# A helical minibinder against a YceI-like protein

The target was a YceI-like family protein from the Terrabacteria group. Its site combined strand residues, a short helical stretch and loops rich in hydrophobic side chains, and a 67-residue minibinder met it with two helices.

Target sequence: MSKYVIDPAHTVVGFVGRHMMFNKVRGQFTKATATIEFDPANPAASTLTAEVDLNSVNTGNNDRDNHLRSADFFDTANNPTMTFVSKKVEVTSANTGVITGDLTIKGVTKEVKLNTEYLGEAKDPWGNVKPVFNAHAKINREDWGLTWNVALEAGGWLVSKEIEIELEAELALVPEETPAAVNA

Starting binder: SEEERRKKKKEIREKYDIRFKFADSIYTLLMDNDDNDDEDKEKIKREYEKTMKLLKKQFKRELKKIQ

Co-folded model of the target and the binder:
């Protein structure tokens, strides 16, 4: 079993919504951690655990970000993090898979399927090889109780209910500890 | 108590200030987008104006509950 963590400098935890049924608005969370345990003999036994700092939300506008942090949405004063814990890993092709897991936001846990793709490897200046993945999913934010909105007169909503999750990550291998056994 | 009533009114004002600013930020974002033509901008303006009227009505209603 090999252990990996995400490289925060080269990882994007992104999301996409719509306002007034017009333009897509993109955002990200700039602070996140994740640990991956990989089992090459049984890939289905591999695990992913992630934690995202909800205060780190960034949509490019302070007023939108403040609203997302407010009690209307994440209520980050009382709910500073969201978490994802994998339950099942399925390999669907040579470079694709599905990670099924529990996404917890504001104390509500719902199952989400992440459609993942292996994109190849990056090499840092020290020669370390970092696997690169993307992942995506679509969720309905109301499933987690994120229900604040304004109904529009022409139909639709001020803020879309469907949210696209867009992830891109570089993984860094965590070195194994030296065995305690001593030969000599 | 008088102090509790004052605190609740302050919380309501802060909540709606965040909501007003959010609606303003959406209006600005959509009006600045070159993909939206004049017809789209008229629709956006109408929806913004009605959103602001609704939020103001809700704000006043919540303040009255504290009386």
């Amino acid at each position: 079993m090999s252990k990996y963590v995400i490289d925060p400098a080269h990882t994007v935890v992104g999301f996409v919504g719509r306002h007034m049924m017009f333009n897509k608005v993109r955002g990200q969370f700039t602070k996140a951690t994740a640990t991956i345990e990989f089992d090459p003999a049984n890939p289905a036994a591999s695990t992913l655990t992630a934690e995202v700092d909800l205060n780190s939300v960034n949509t490019g506008n302070n007023d939108r970000d403040n609203h997302l942090r407010s009690a209307d949405f994440f209520d980050t004063a009382n709910n500073p993090t969201m978490t994802f814990v994998s339950k099942k890993v399925e390999v669907t092709s040579a470079n694709t898979g599905v990670i099924t897991g529990d996404l917890t936001i504001k104390g509500v846990t719902k199952e989400v399927k992440l459609n993942t793709e292996y994109l190849g490897e990056a090499k840092d200046p020290w020669g370390n090889v970092k696997p690169v993945f993307n992942a995506h999913a679509k969720i309905n934010r109301e499933d987690w109780g994120l229900t604040w909105n304004v109904a529009l007169e022409a139909g639709g909503w001020l803020v879309s209910k469907e949210i696209e999750i867009e992830l891109e990550a570089e993984l860094a291998l965590v070195p194994e500890e030296t065995p305690a056994a001593v030969n000599a | 108590s008088e102090e509790e009533r004052r605190k609740k009114k302050k919380e309501i004002r802060e909540k709606y200030d965040i909501r007003f600013k959010f609606a303003d930020s959406i209006y600005t974002l959509l009006m600045d987008n070159d993909d939206n033509d004049d017809e789209d901008k008229e629709k956006i303006k109408r929806e913004y104006e009605k959103t602001m009227k609704l939020l103001k009505k809700q704000f006043k209603r919540e303040l009255k509950k504290i009386q």

All structures and binding effects here were computed, with nothing measured. Each variant was built on, and compared with, the best design so far, called the parent sequence.

## The edges at target D72 and E153

The first variant combined R19L and E47R. Binder R19 had formed a salt bridge with target D72 and leaned on W148, while binder E47 lay against target M20 and L152 and hydrogen-bonded to the backbone of E153 and A154. Predicted affinity stood far below that of the parent sequence, and no reliable pose emerged. Leucine cannot pair with aspartate, nor arginine accept backbone hydrogen bonds, so either swap could have been responsible.

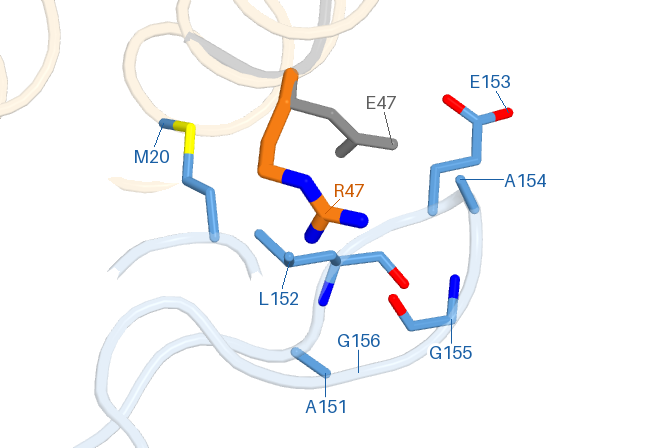
E47R laid onto the earlier pose near target M20 and L152–A154, with the old side chain gray, the new one orange and target residues blue. Throughout, dashed lines are the polar contacts of just the one model drawn; a bond that most other predictions lack is treated as absent in the text.

Next came I18A, E47M and Y48F. Binder I18 had rested on target H67 and S70, E47 held the loop backbone, and Y48 only grazed target M20. The swaps were predicted to reduce affinity. Alanine kept only H67, methionine only M20, and phenylalanine found no stable partner. The missing backbone hydrogen bonds plausibly contributed.

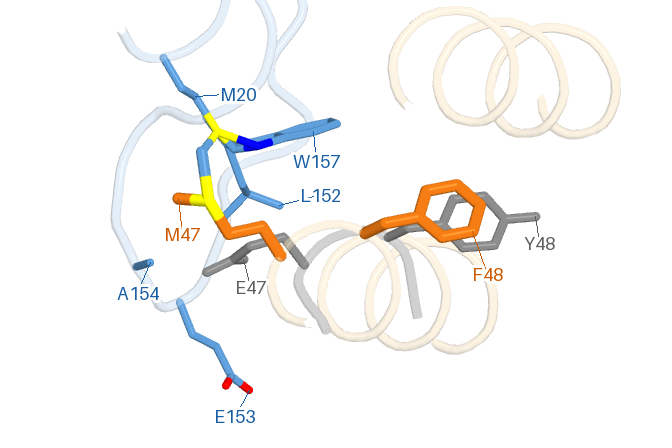
E47M and Y48F beside target M20, L152, E153 and A154.

## The hydrophobic center around target H19

F22M, S25V and E47Q were tried together. Binder F22 had nestled among target H19, R64, H67, W148 and V159, S25 brushed target N61, D63 and R64, and E47 met the loop. Predicted engagement faded sharply, leaving no trustworthy pose. Losing either the aromatic ring or the glutamate's charge might explain this.

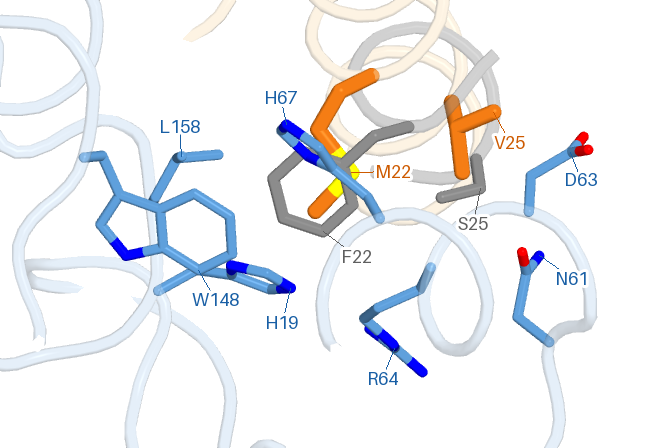
F22M and S25V near target H19, D63, R64, H67 and W148.

Another variant carried I26M, I44F and T51S. In the binder, I26 had touched target H19, M20 and L158, I44 the target's own F22, and T51 target V150. Modelled affinity fell far below the parent sequence's, without a dependable placement. Several packing surfaces had changed shape at once, so the cause remained unresolved.

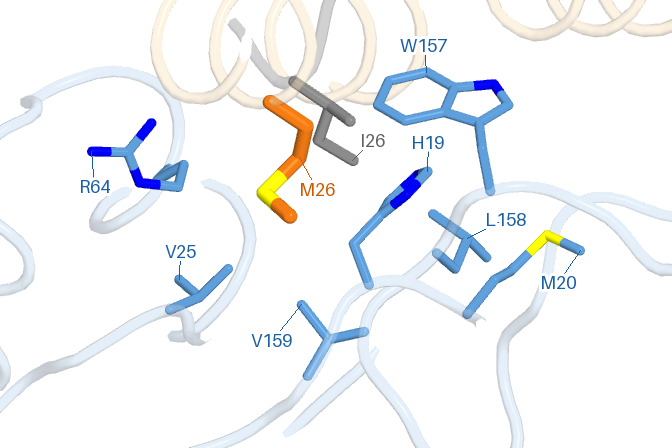
I26M among target H19, M20 and L158.

R19I, F22Y and K50D altered the bridge to target D72, the ring beside target H19 and W148, and a lysine paired with target E153. They were predicted to lower affinity. The pose shifted, with isoleucine on target V150 and tyrosine hydrogen-bonding to H19 but leaving R64 and H67. Aspartate made no lasting contact, perhaps repelled by E153.

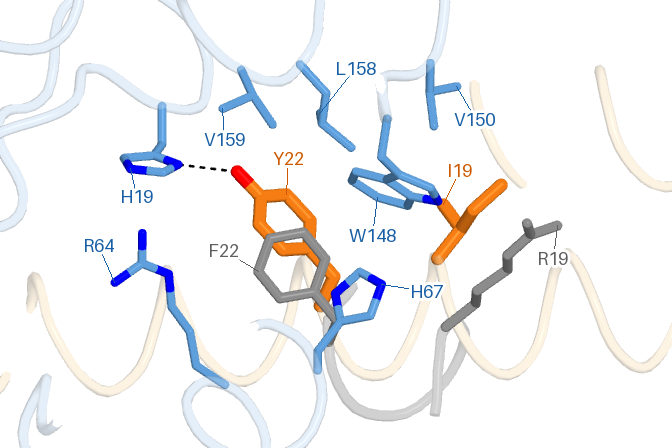
F22Y and R19I with target H19, W148, V150 and L158.

F22I alone replaced the binder ring lodged among target H19, R64, H67, W148 and V159. Engagement likely weakened greatly, and no convincing pose remained. This isolated swap suggested that hydrophobicity was insufficient: the pocket seemed to need phenylalanine's reach and flat face.

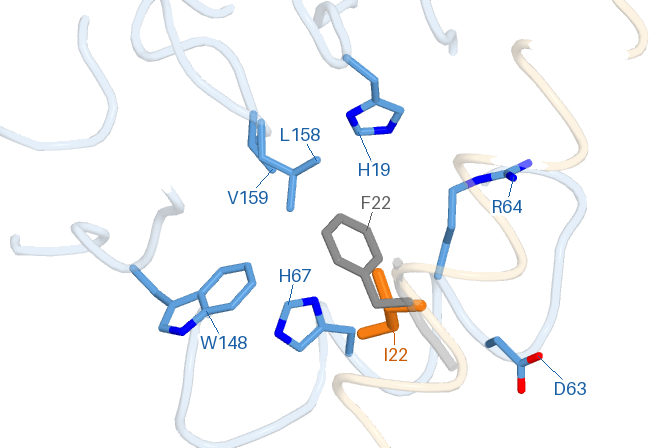
F22I laid onto the earlier pose among target H19, R64, H67 and W148.

## The polar rim at target E153 and R64

K50V replaced the binder lysine that lay along target E153 and formed a salt bridge with it. Predicted affinity rose above that of the parent sequence, and the swap was carried forward. Valine still packed against E153, while binder R46 took over the bridge. A compact, uncharged side chain may have preserved the packing while letting its neighbor supply the charge.

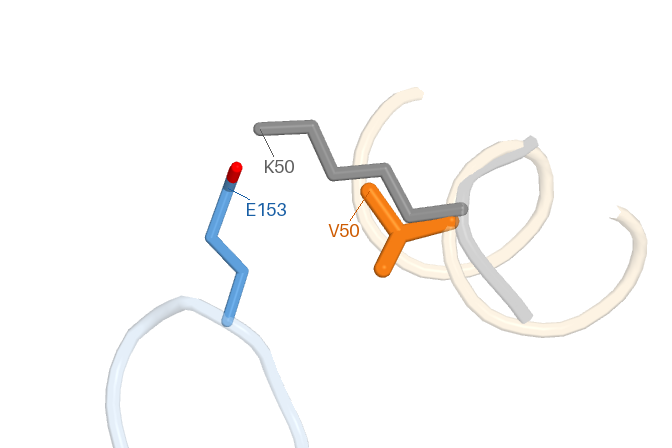
K50V beside target E153.

K21R and L29E followed, where binder K21 had touched target D63 and L29 had touched target V25. The pair was predicted to enhance affinity, and both were kept. Arginine stayed on D63, while glutamate hydrogen-bonded to target N61 and formed a salt bridge with R64. An acid plausibly suited this polar patch, although the swaps were not tested separately.

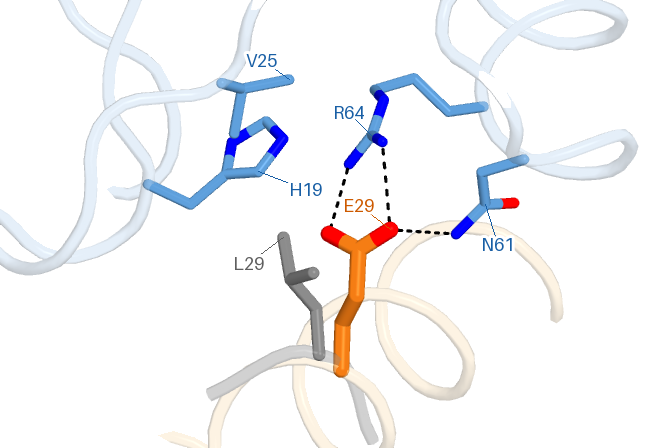
L29E near target V25, N61 and R64.

## The surface around target L158

I26H, D40M and R46K changed binder residues touching target H19 and L158, target F22, and target E153, respectively. Engagement likely faded. In a shifted pose, histidine hydrogen-bonded to target R64 and the W157 backbone, methionine lay on target M20 and F22, and lysine lost the bridge. The new bonds apparently could not offset the disturbed packing and lost charge pair.

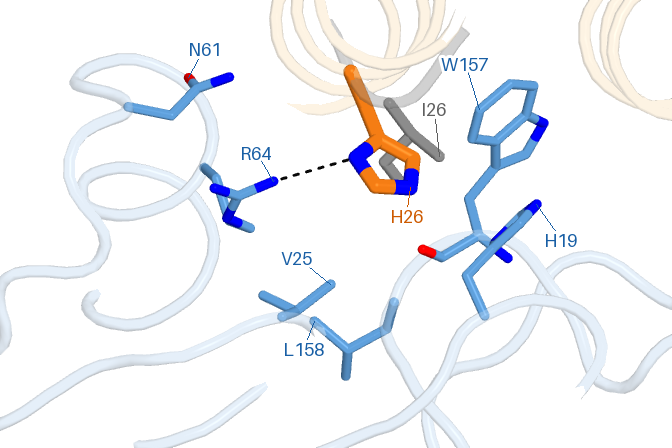
I26H with target H19, R64, W157 and L158.

I26L, D38G and T51V came next. Binder I26 had sat against target H19 and L158, D38 had no regular partner, and T51 met target V150. Computed affinity exceeded that of the parent sequence, and all three were retained. Leucine kept the same neighbors, glycine stayed clear of the target, and valine reached L158 as well as V150. Binder I44 also gained target M20. Better nonpolar packing was a reasonable explanation, though no single swap could be credited.

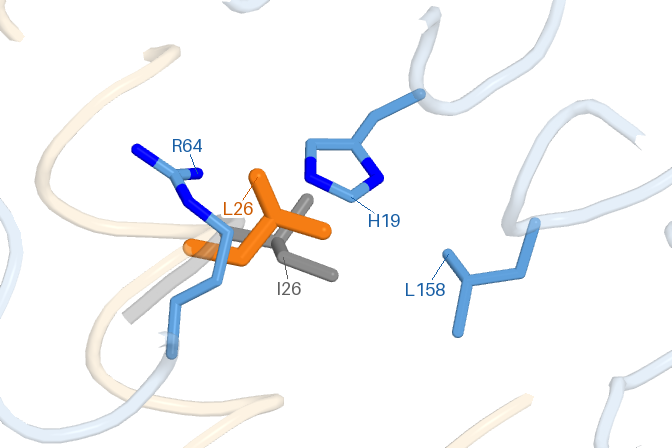
I26L beside target H19, R64 and L158.

## Along the two binder helices

K15Q replaced a binder lysine that scarcely reached target D72. It was predicted to preserve affinity, and the parent sequence stayed. Glutamine was equally marginal, suggesting that the charge contributed little.

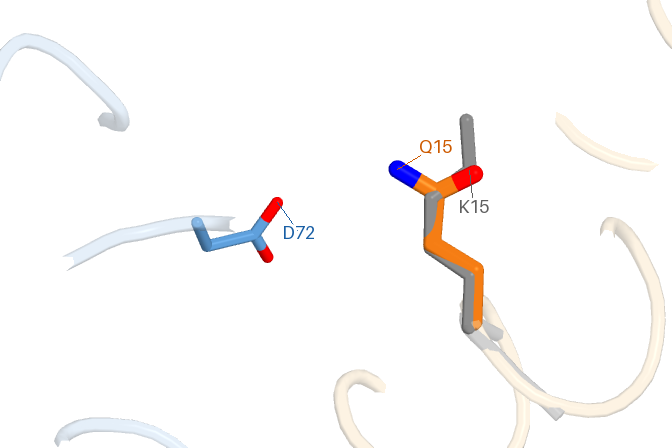
K15Q near target D72.

K15R put a longer basic side chain at that same glancing contact with target D72. Engagement likely remained steady, so the lysine stayed. Arginine also only skimmed D72, as expected for a peripheral position.

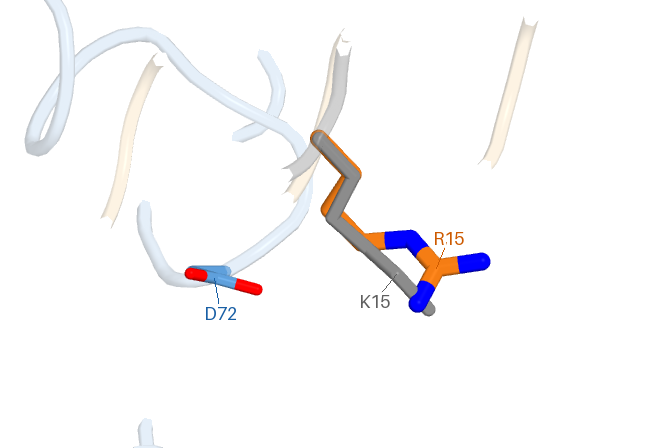
K15R near target D72.

I18T and I44W changed the binder isoleucines resting on target H67 and S70 and on target M20 and F22. Predicted affinity stood below the parent sequence's. Threonine lost S70, as alanine had, while tryptophan kept the same partners. Hydrogen bonds from binder E29 to target N61 and binder N36 to target N23 disappeared. Either reduced coverage at 18 or extra bulk at 44 could have unsettled the fit.

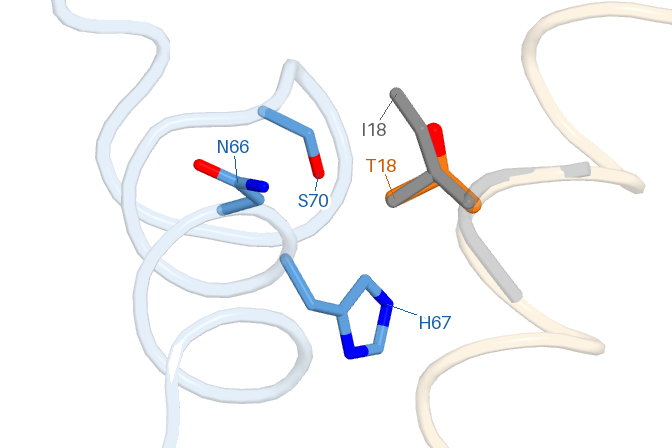
I18T beside target N66, H67 and S70.

L26T alone replaced the binder leucine against target H19 and L158. It was predicted to reduce affinity. Threonine kept H19 but missed L158, and binder V51 and I44 lost target L158 and M20, respectively. The shorter, more polar side chain probably underfilled this hydrophobic cluster.

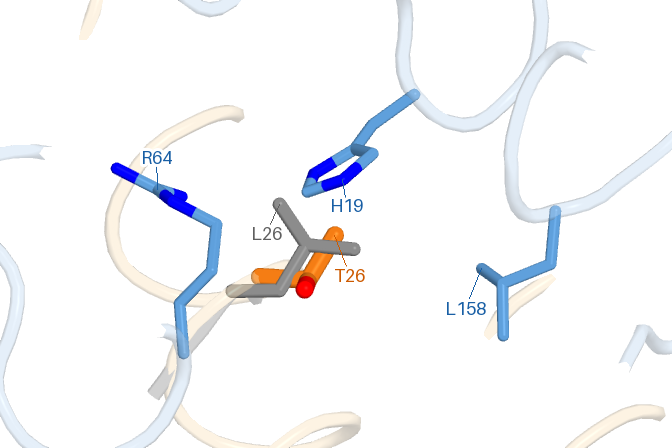
L26T with target H19, R64 and L158.

R21K and I44V changed the binder's contacts with target D63 and with target M20 and F22. Engagement likely held steady, and neither was adopted. Both residues kept their partners, suggesting tolerance for conservative swaps. This also hinted that L29E had mattered more than K21R earlier.

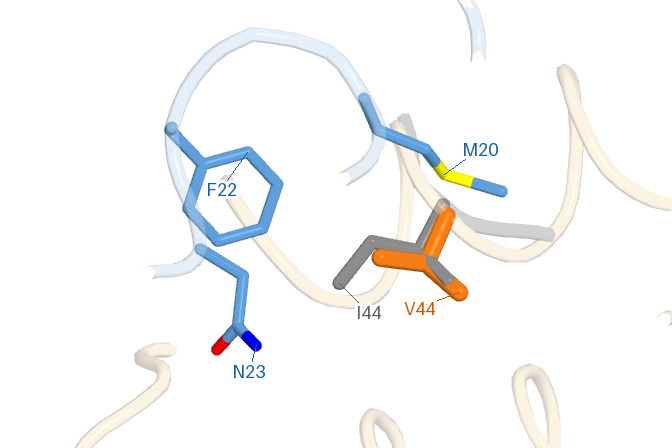
I44V against target M20, F22 and N23.

R19K, S25Q and L30F were combined. Binder R19 had engaged target D72 and W148, S25 now hydrogen-bonded to target N61 and touched D63, and L30 lay on target M20 and N23. Predicted affinity dropped far below that of the parent sequence, with no credible pose. Lysine might not reproduce arginine's geometry, or the larger residues at 25 and 30 might have crowded the interface.

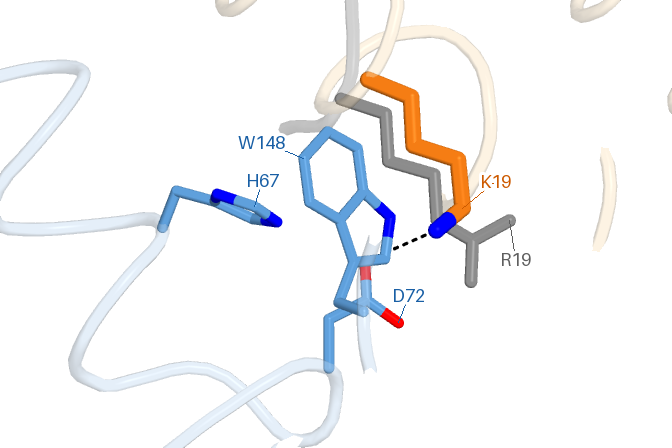
R19K near target H67, D72 and W148.

L54F enlarged a binder leucine that just brushed target V150 and A151. It was predicted to leave affinity essentially unchanged and was not kept. The ring packed on V150, but binder E47 sat close to the like-charged target E153, which may have cancelled any benefit.

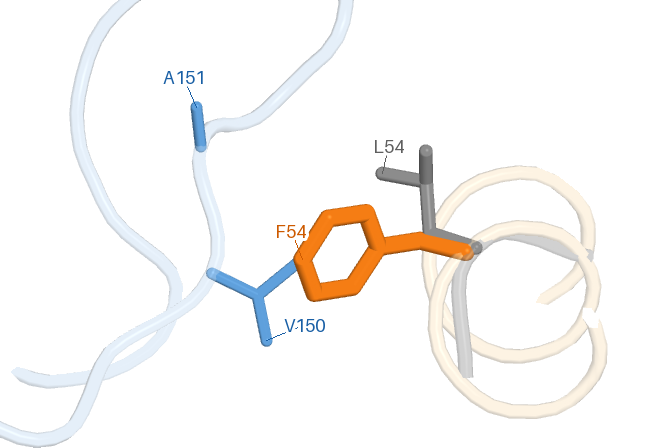
L54F beside target V150 and A151.

## The whole interface

The best design carried K21R, I26L, L29E, D38G, K50V and T51V. Its predicted affinity was far above that of the start, and its interface was modelled with confidence.

Final binder: SEEERRKKKKEIREKYDIRFRFADSLYTELMDNDDNDGEDKEKIKREYEVVMKLLKKQFKRELKKIQ

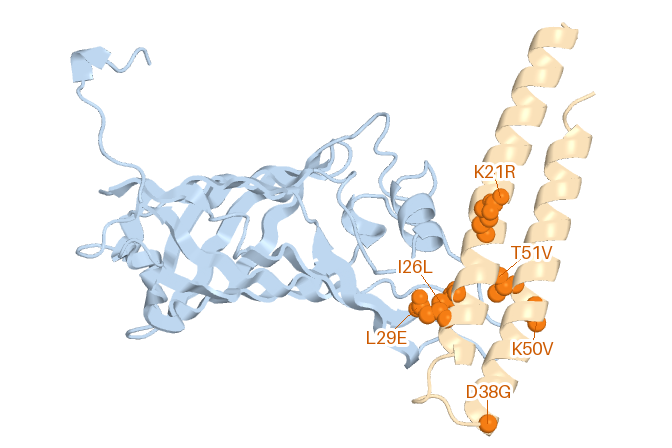
The final complex, with the target pale blue, the binder pale orange and side chains that differ from the start as orange spheres.

The predictions favored a hydrophobic center: phenylalanine at binder position 22 among target H19, R64, H67 and W148, leucine at 26 against H19 and L158, and valine at 51 across V150 and L158. Moderate aliphatic side chains at binder 18, 30 and 44 covered the flanks. Around these, the favored designs had binder R19 paired with target D72, E29 with N61 and R64, and E47 with the backbone of E153 and A154, plus a small serine at 25 and valine at 50. Binder positions 15, 21 and 54 tolerated the swaps tried.

The clearest swaps to avoid were isoleucine for the binder's ring at 22 and threonine at 26. Replacing binder I18, R19 or E47, enlarging 25, or placing aromatics at 30 or 44 also accompanied weaker predicted binding, though only in combination with other swaps.